Biochemist: Let's begin with the pair itself. The target is the surface composition regulator from Enterobacteriaceae, possibly just one domain of it, and the binder is a 94-residue minibinder.
Target sequence: MKTQDLQALNNFDFLARSFARMYALGEPVDIGAVTGNMNAEQKAWFRARYEHYRKQAERARVLEVQ
Starting binder sequence: NRRLELILEQSEDLDAFLEEQEKSEDPEADRAMIAAFEILKPWFKKLLKRVKKAKKKAKDDSDEKKELKKIKKLIKKILKRIRKVIRKKRKRLQ

Here is the predicted structure of the unmutated complex.
């Protein structure tokens, strides 16, 4: 696995995490627009990471209210 | 105000990320980040317009207006950094 591939995945992971948190705070990013120039593999990876972080952020918000 | 504070914090995290991206010299990572930033640029331009509009409507001495001023300032900085990072990365890829 090449270092460049790892760096790109790390960068997209950061963006997915950031946008998921913004969604949970009520300021959604258009994920379709963000992924529009990604290939199918990158798109699937980004969406999976985004959904993972979105669910995590929603769980944290629910626990905070309790 | 808590929501605005969290938006400000998330924007500060992105600003720091952009600063690190300015230093990056990994061609494959640079190509992916250029594509992402070209999409984020119009999103932040739209957000800036919404923040400016909300700032005009806010009462002059309110905490809301104070936070919107901070957010406006940061979004302007982010837009400048996005343009700079894209330009530098494209130049290095030539």
């Amino acid at each position: 696995m090449k270092t460049q591939d790892l760096q790109a995945l790390n960068n997209f992971d950061f963006l997915a995490r950031s946008f998921a948190r913004m969604y949970a705070l009520g300021e959604p990013v258009d994920i379709g627009a963000v992924t529009g120039n990604m290939n199918a593999e990158q798109k699937a990876w980004f969406r999976a990471r985004y959904e993972h972080y979105r669910k995590q952020a929603e769980r944290a918000r629910v626990l905070e209210v309790q | 105000n808590r929501r605005l504070e969290l938006i400000l914090e998330q924007s500060e995290d992105l600003d720091a990320f952009l600063e690190e991206q300015e230093k990056s010299e990994d061609p494959e990572a640079d190509r992916a980040m250029i594509a992402a930033f070209e999409i984020l640029k119009p999103w932040f331009k739209k957000l800036l317009k919404r923040v400016k509009k909300a700032k005009k409507k806010a009462k002059d001495d309110s905490d809301e207006k104070k936070e919107l001023k901070k957010i406006k300032k940061l979004i302007k900085k982010i837009l400048k950094r996005i343009r700079k990072v894209i330009r530098k990365k494209r130049k290095r890829l030539q």
How does this starting design sit on the target?

Structural biologist: It has no settled position. The binder is modelled as three helices joined by loops, rich in charged residues, but the predictions don't place it on the target with any confidence. We therefore can't say which of its side chains touch what. Keep in mind that structures and outcomes alike are computed here, not measured: the effects on binding sound reasonable, but they remain predictions.

Biochemist: Take Asp26 to Ser, in the loop after helix 1, together with Trp43 to Phe, in helix 2. Does this double mutant bind the target less well than the current lead?

Structural biologist: No, it is predicted to bind about as well, so the starting design stays the lead. One substitution removes a negative charge, and the other swaps a large aromatic ring system for a smaller one. Neither the old residues nor the new ones have a reliable pose, so there are no contacts to explain the result. Because the two changes came together, they could also be masking each other.

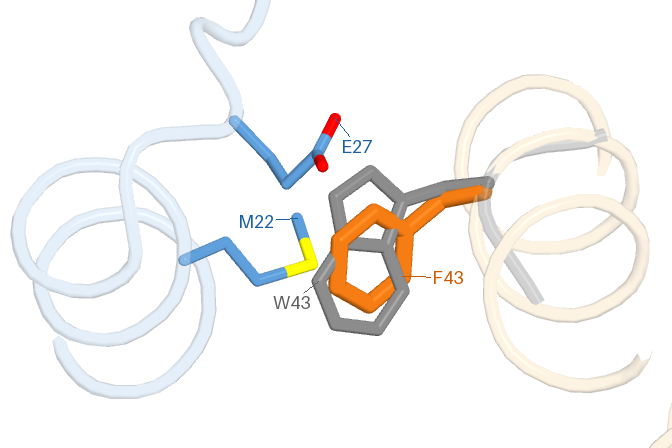
Trp43 to Phe in close-up, with the old side chain in gray, the new one in orange and target residues Met22 and Glu27 in blue. Dashes in these pictures mark polar contacts in a single prediction; the text goes by what most predictions agree on, which may be fewer bonds.

Biochemist: Now Lys91 to Arg, near the far end of helix 3. Is it true, as my colleague thinks, that this mutant binds the target more poorly than the current lead?

Structural biologist: No, binding is predicted to be comparable, and Lys91 stays. Neither residue has a dependable position against the target. The substitution is also mild: both side chains are long and positively charged, which may be why so little changes.

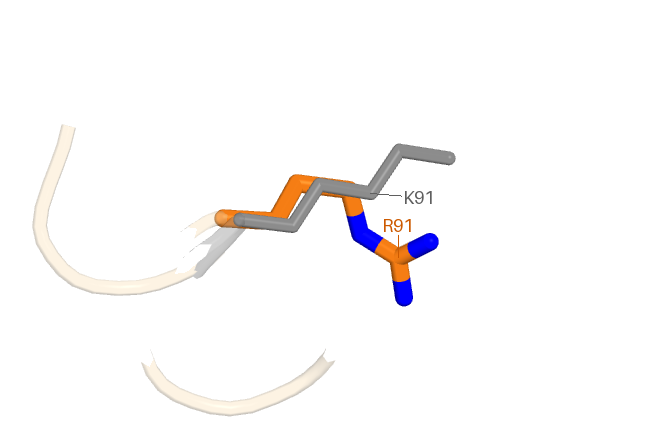
Close-up of Lys91 to Arg, with no target residue near enough to be drawn.

Biochemist: How does Leu6 to Met, in helix 1, change affinity for the target?

Structural biologist: It probably leaves it unchanged, going by the predictions, so Leu6 is kept. Again there is no trustworthy pose before or after. Leucine and methionine are both hydrophobic and similar in size, so a small effect is unsurprising, though no contact confirms that reading.

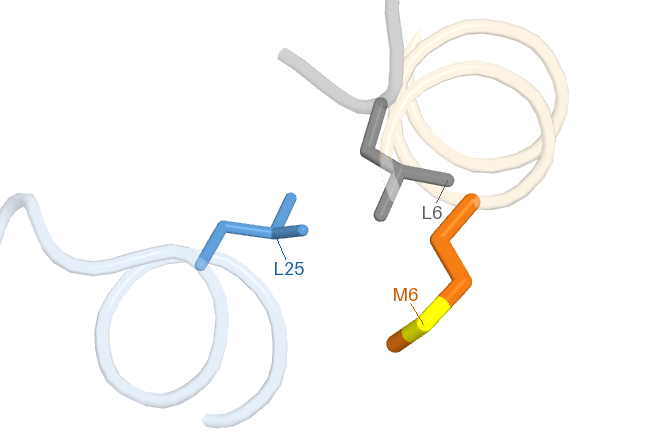
Close-up of Leu6 to Met, drawn with target residue Leu25.

Biochemist: Next is Glu28 to Phe, in the loop between helices 1 and 2. Does this mutant bind less well than the current lead?

Structural biologist: No, it is predicted to do just as well, and the lead keeps Glu28. This is a drastic change, from a negative charge to a bulky aromatic ring. Still, with the binder's placement unsettled in both versions, we can't tell whether either side chain meets the target, and the contacts explain nothing.

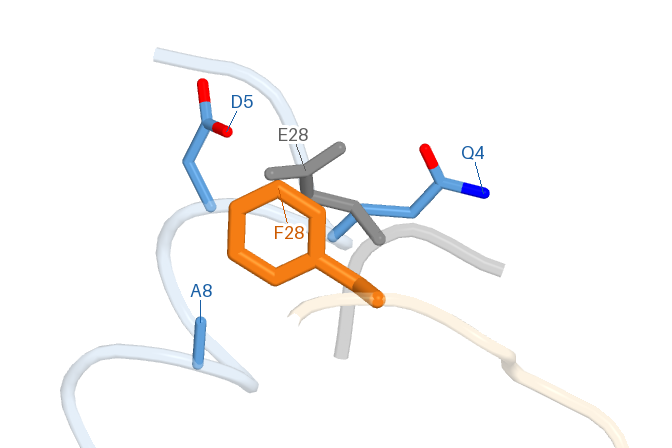
Close-up of Glu28 to Phe, drawn with target residues Gln4, Asp5 and Ala8.

Biochemist: My colleague expects Ala32 to Trp, early in helix 2, to bind the target more poorly than the current lead. Is that right?

Structural biologist: The predictions disagree: binding comes out comparable, and Ala32 remains. Alanine is tiny and tryptophan is the largest side chain there is, so in a well-defined interface one might expect a visible effect. Here neither version has a confident pose, so the result doesn't tell us whether there is room for a large residue.

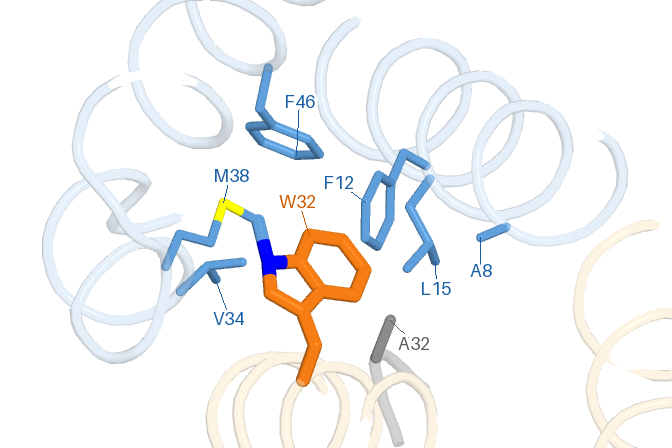
Close-up of Ala32 to Trp, drawn with target residues Ala8, Phe12, Leu15, Val34, Met38 and Phe46.

Biochemist: What about Phe17 to Val, in helix 1? How does it change affinity for the target?

Structural biologist: It probably lowers it, according to the predictions, so Phe17 stays. The substitution replaces an aromatic ring with a much smaller branched side chain. Lost bulk is a plausible reason, but only an inference, since neither residue is reliably placed against the target.

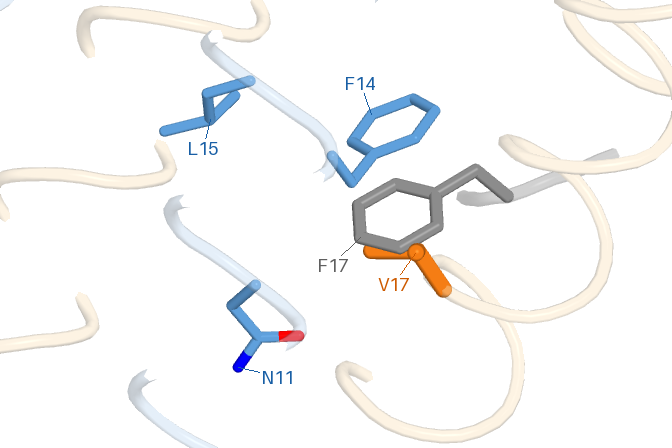
Close-up of Phe17 to Val, drawn with target residues Asn11, Phe14 and Leu15.

Biochemist: Does the Ile7 to Leu mutant, also in helix 1, bind less well than the current lead?

Structural biologist: No, it is expected to bind equally well, and Ile7 is retained. The two side chains contain the same atoms in a different branching pattern, so this is about as gentle as a substitution gets. There is still no settled pose from which to read contacts.

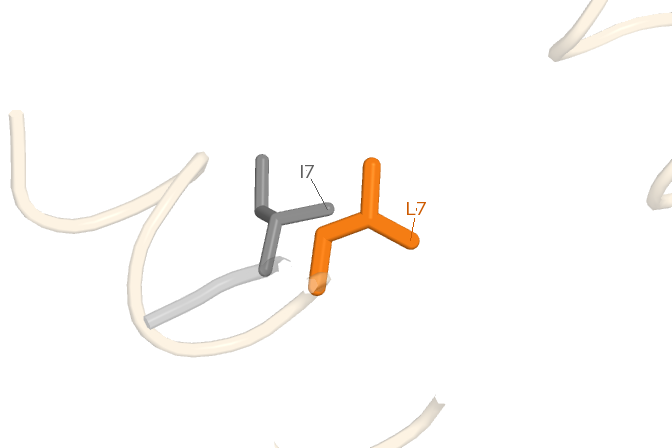
Close-up of Ile7 to Leu, with no target residue near enough to be drawn.

Biochemist: Leu14 to Met, in the middle of helix 1. My colleague believes this mutant binds the target more poorly than the current lead. Your opinion?

Structural biologist: I'd side with the predictions, which have it binding more strongly. Met14 is carried forward. Leu14 had no confident pose, whereas the binder's Met14 is now placed against the target's Phe14. Methionine is long, flexible and hydrophobic, which may suit an aromatic neighbour. We can't compare old contacts with new, though, because the old ones were never defined.

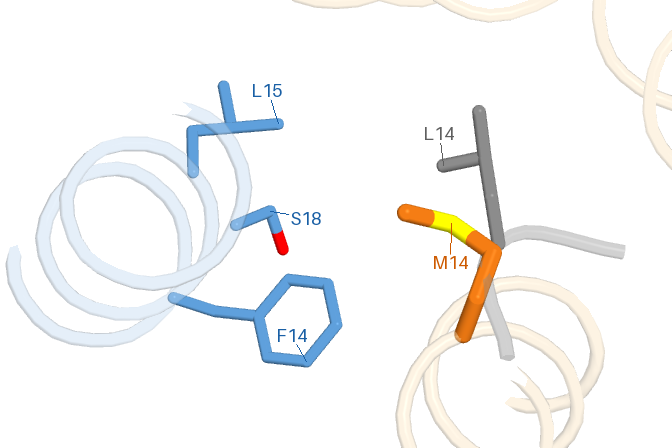
Close-up of Leu14 to Met, drawn with target residues Phe14, Leu15 and Ser18.

Biochemist: With Met14 in the lead, consider Glu25 to Asn, in the first loop. How does it change affinity?

Structural biologist: It probably leaves it unchanged, as far as the predictions go, so Glu25 stays. Glu25 only grazes the target's Gln4, and Asn25 does the same. The substitution removes a negative charge, but at a spot with so little contact, that may simply not count for much.

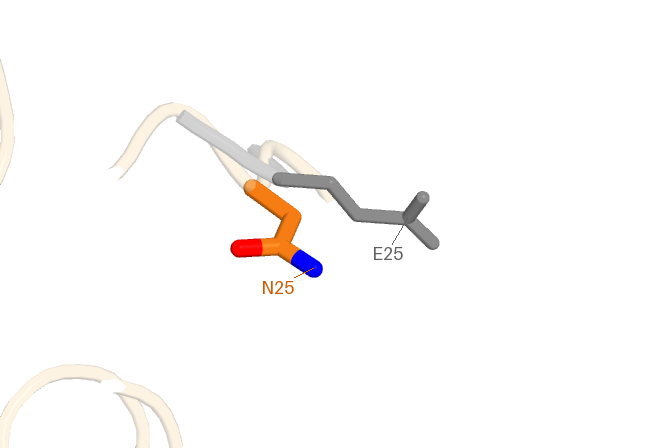
Close-up of Glu25 to Asn, with no target residue near enough to be drawn.

Biochemist: Leu40 to Ile sits in helix 2. Does that mutant bind less well than the current lead?

Structural biologist: No, it is predicted to bind better, and Ile40 joins the lead. The listed contacts don't say why. Leu40 rests against Phe19 and Met22 of the target, and so does Ile40. Both are hydrophobic and equal in size, so the difference may lie in how the branched side chain fits, but that is a guess.

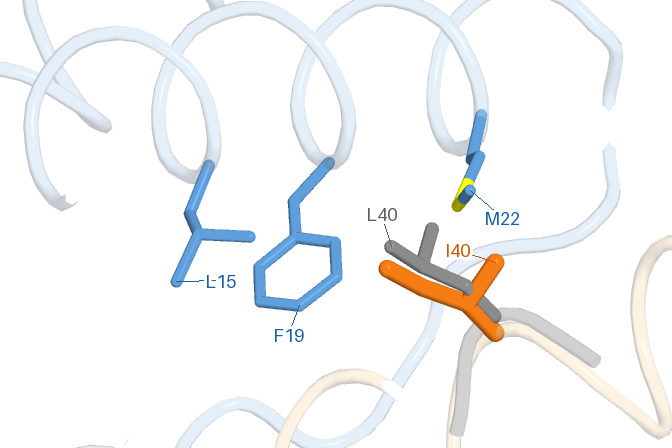
Close-up of Leu40 to Ile, drawn with target residues Leu15, Phe19 and Met22.

Biochemist: Staying in helix 2, there is Ala36 to Lys. Is my colleague right that this mutant binds more poorly than the current lead?

Structural biologist: Yes, your colleague and the predictions agree, and Ala36 stays. Ala36 nestles against Leu15 and Val34 of the target. Lys36 keeps Leu15 and adds hydrogen bonds to Asn37 and to the backbone of Val34. Nearby, the binder's Asp13 gains a salt bridge with target Arg17, but Arg31 lets go of Asn37 and Ala32 of Phe12, while Ile39 shifts from Val29 to Val34. A long, charged side chain may be awkward in this snug, largely hydrophobic spot, and the new polar contacts don't appear to make up for it.

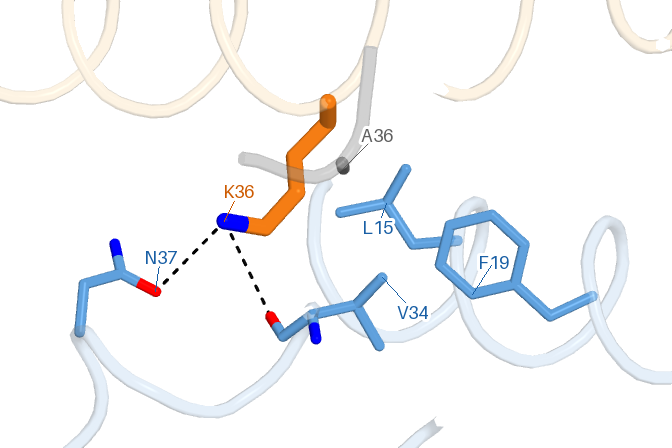
Close-up of Ala36 to Lys, drawn with target residues Leu15, Phe19, Val34 and Asn37.

Biochemist: And Ala36 to Asn at the same position? How does that change affinity for the target?

Structural biologist: It probably leaves it unchanged, by prediction, and the lead keeps Ala36. Asn36 still touches Leu15 but gives up Val34. Elsewhere, the binder's Leu6 reaches Ala24, and Asp13 pairs with Arg17 and leans on Arg21. Against that, Arg31 loses Asn37, Ala32 loses Phe12 and Ile39 loses Val29. Those losses also occur with Lys36, so they can't by themselves explain its poorer showing. Asparagine is shorter and uncharged, which may make it easier to accommodate.

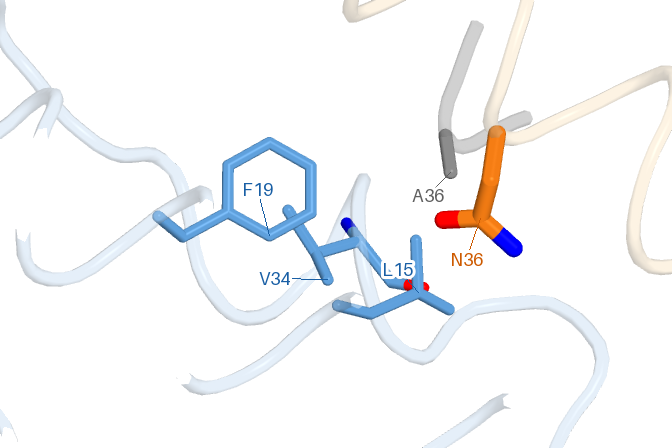
Close-up of Ala36 to Asn, drawn with target residues Leu15, Phe19 and Val34.

Biochemist: Back to position 40, now with Ile40 to Glu. Does this mutant bind less well than the current lead?

Structural biologist: Yes, it is predicted to bind less well, so Ile40 holds its place. Glu40 remains beside Phe19 and Met22 and even gains a hydrogen bond to the target's Ser18. Meanwhile the binder's Gln10 loses its hydrogen bond to Arg21, and Ile39 loses Val29. The likely reason is that a negative charge is poorly suited to hydrophobic neighbours such as Phe19 and Met22.

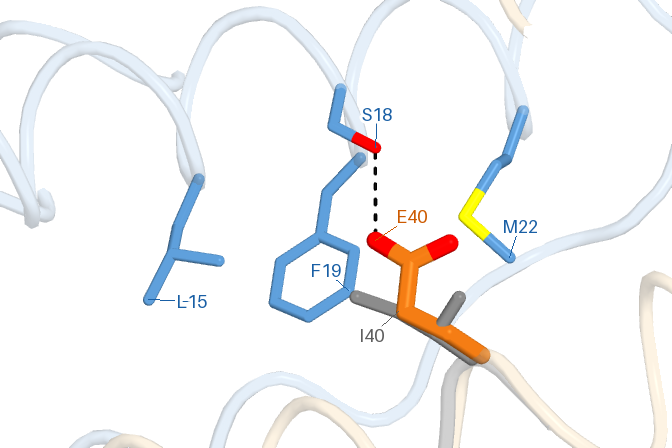
Close-up of Ile40 to Glu, drawn with target residues Leu15, Ser18, Phe19 and Met22.

Biochemist: Gln10 to Leu, in helix 1, trades a polar side chain for a hydrophobic one. My colleague thinks it binds more poorly than the current lead. Do you?

Structural biologist: No, the predictions point to stronger binding, and Leu10 goes into the lead. Gln10 lies against the target's Ser18 and Arg21 and hydrogen-bonds to Arg21. Leu10 keeps the packing but loses the hydrogen bond, and the binder's Met33 also loses touch with Asn11. So the gain comes despite fewer listed contacts. Perhaps a hydrophobic side chain benefits more from being covered here than glutamine does from one hydrogen bond.

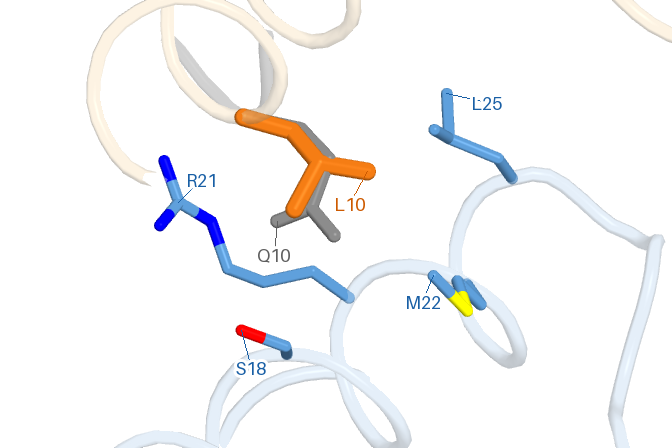
Close-up of Gln10 to Leu, drawn with target residues Ser18, Arg21, Met22 and Leu25.

Biochemist: Lys46 to His is further along helix 2. How does it change affinity for the target?

Structural biologist: It probably leaves it unchanged, the predictions suggest, and Lys46 stays. Lys46 forms a salt bridge with the target's Glu27, while His46 scarcely reaches it. Arg31 and Ala32 of the binder also lose Asn37, though Ile39 picks up Ala33. Losing a salt bridge at no evident cost suggests that this one contributes little, perhaps because water competes for the charges.

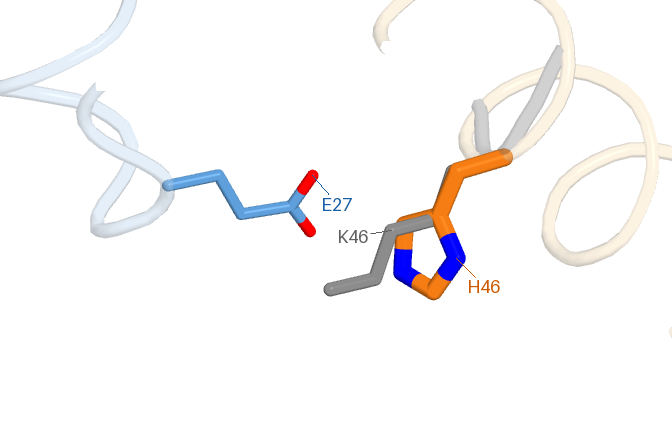
Close-up of Lys46 to His, drawn with target residue Glu27.

Biochemist: Now two neighbours in the loop leading into helix 2, Glu28 to Ser and Ala29 to Gly. Does this double mutant bind less well than the current lead?

Structural biologist: No, it is predicted to bind better, and both Ser28 and Gly29 are carried forward. Glu28 sits close to the target's Asp5, and the two negative charges should repel. Ser28 removes that clash and lightly brushes Gln4 and Ala8. Gly29 gives up most of Ala29's contact with Phe12. Around them, the binder's Asp13 gains a salt bridge with Arg17, Asp26 settles on Gln4 and Met33 regains Asn11. Relief of the repulsion is a reasonable inference, but the substitutions were never separated, so neither can claim the credit.

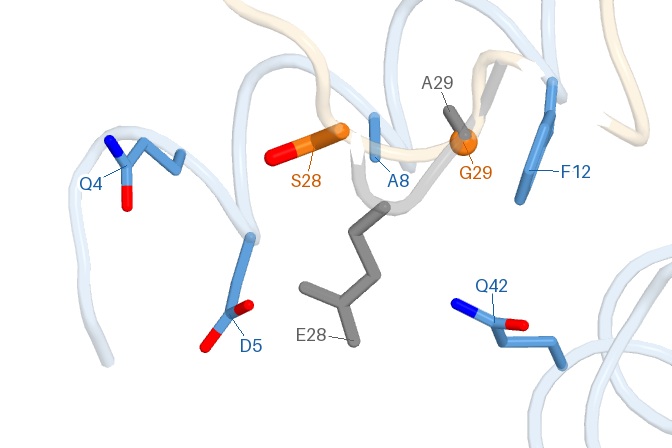
Close-up of Glu28 to Ser and Ala29 to Gly, drawn with target residues Gln4, Asp5, Ala8, Phe12 and Gln42.

Biochemist: Another pair is Leu10 to Asn in helix 1 with Phe44 to Met in helix 2. Does my colleague have it right that this mutant binds more poorly than the current lead?

Structural biologist: Yes, that is what the predictions say, so Leu10 and Phe44 stay. Asn10 hydrogen-bonds to the target's Arg21 and still packs there, but it loses Ser18. Phe44 had only a faint touch on Met22, and Met44 has no steady contact. The binder's Arg3 and Leu6 also come away from Leu25, and Asp13 loses its salt bridge with Arg17, while Ile39 gains Phe19. Putting a polar residue at position 10 may be part of the problem, but the pairing prevents a firm verdict.

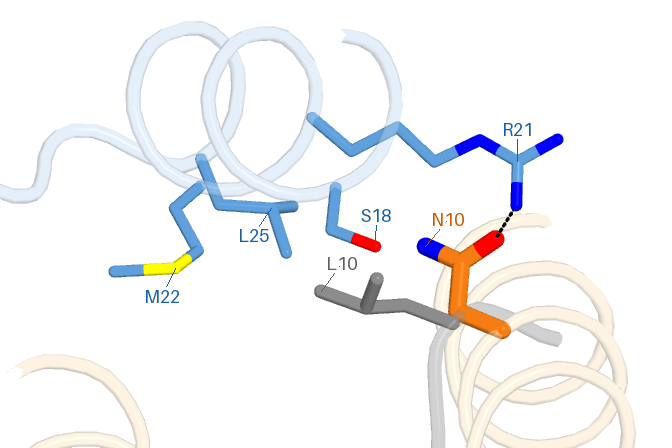
Close-up of Leu10 to Asn, drawn with target residues Ser18, Arg21, Met22 and Leu25.

Biochemist: Consider Ser24 to Asp in the first loop along with Met33 to Leu in helix 2. How do they change affinity for the target?

Structural biologist: Together they probably leave it unchanged, on the predictions, and the lead keeps Ser24 and Met33. Ser24 has no lasting contact, and Asp24 merely skims Gln7 and Asn11. Met33 touches Asn11, Phe12 and Leu15 of the target, whereas Leu33 keeps Asn11 and Leu15 but drops Phe12. Leucine is still hydrophobic, which may preserve most of what matters.

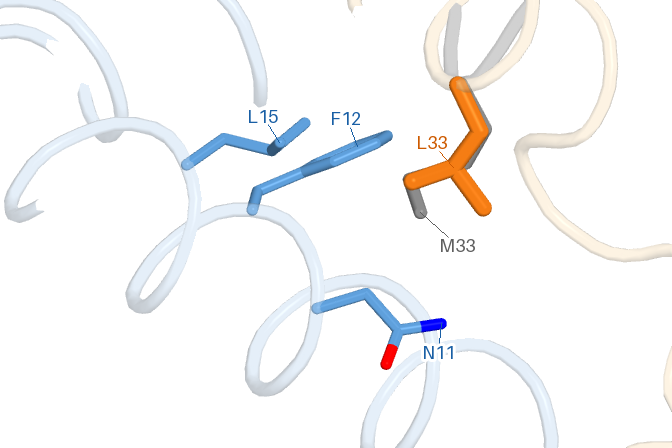
Close-up of Met33 to Leu, drawn with target residues Asn11, Phe12 and Leu15.

Biochemist: Met33 to Leu also appears with a different partner, Glu67 to Met in helix 3. Does that mutant bind less well than the current lead?

Structural biologist: No, it is predicted to bind just as well, and again Met33 and Glu67 stay. Leu33 now holds only Leu15, having lost Asn11 and Phe12. Position 67 has no steady contact with the target in either form. The hydrophobic contact with Leu15 may be the part that counts, although a partner substitution is present here too.

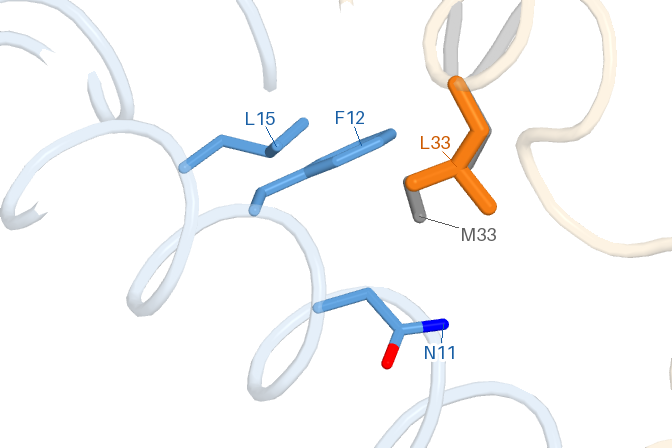
Close-up of Met33 to Leu in the mutant that also carries Glu67 to Met, drawn with target residues Asn11, Phe12 and Leu15.

Biochemist: Where does that leave us?

Structural biologist: With the lead that carries Leu10, Met14, Ser28, Gly29 and Ile40. It is the best of the whole series, predicted to be far better than the starting design, and its modelled interface is now confident.
Final binder sequence: NRRLELILELSEDMDAFLEEQEKSEDPSGDRAMIAAFEIIKPWFKKLLKRVKKAKKKAKDDSDEKKELKKIKKLIKKILKRIRKVIRKKRKRLQ

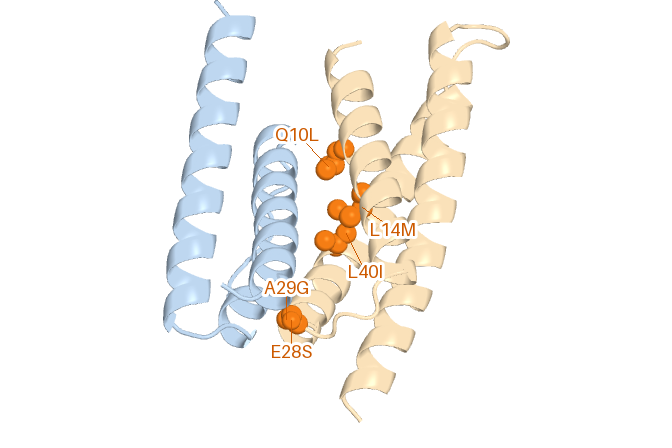
The whole final complex, with the target in pale blue, the binder in pale orange and the side chains that differ from the start as orange spheres.

Biochemist: So what does this target want from a binder?

Structural biologist: The predictions favor two helices presenting a hydrophobic face, with charges placed around it. In helix 1, position 10 favors leucine against Ser18 and Arg21; asparagine fared worse, though only alongside another change. Position 14 favors methionine on the target's Phe14. Position 17 favors phenylalanine, which in the final model meets Asn11 and Phe14; valine did worse.

In helix 2, position 40 favors an uncharged aliphatic side chain, isoleucine over leucine, beside Phe19 and Met22, and glutamate there is best avoided. Position 36 favors something small near Leu15 and Val34: alanine serves, asparagine is tolerated and lysine is not. Position 33 seems to accept methionine or leucine. Trp43 covers Met22, Leu25 and Val29 in the final model, but its one substitution was tried before there was a settled pose, so its importance is untested.

Biochemist: And the charges?

Structural biologist: They should oppose the target's. In the final model Asp13 pairs with Arg17 and Arg21, Arg50 with Glu27, and Arg2 with Glu64. Not every such pair need matter, as Lys46 shows. In the loop, the predictions favor keeping a negative charge away from Asp5, with the caveat that Ser28 and Gly29 arrived together. Above all, an extra hydrogen bond is no guarantee: Lys36 and Glu40 each gained at least one and were still predicted to bind less well.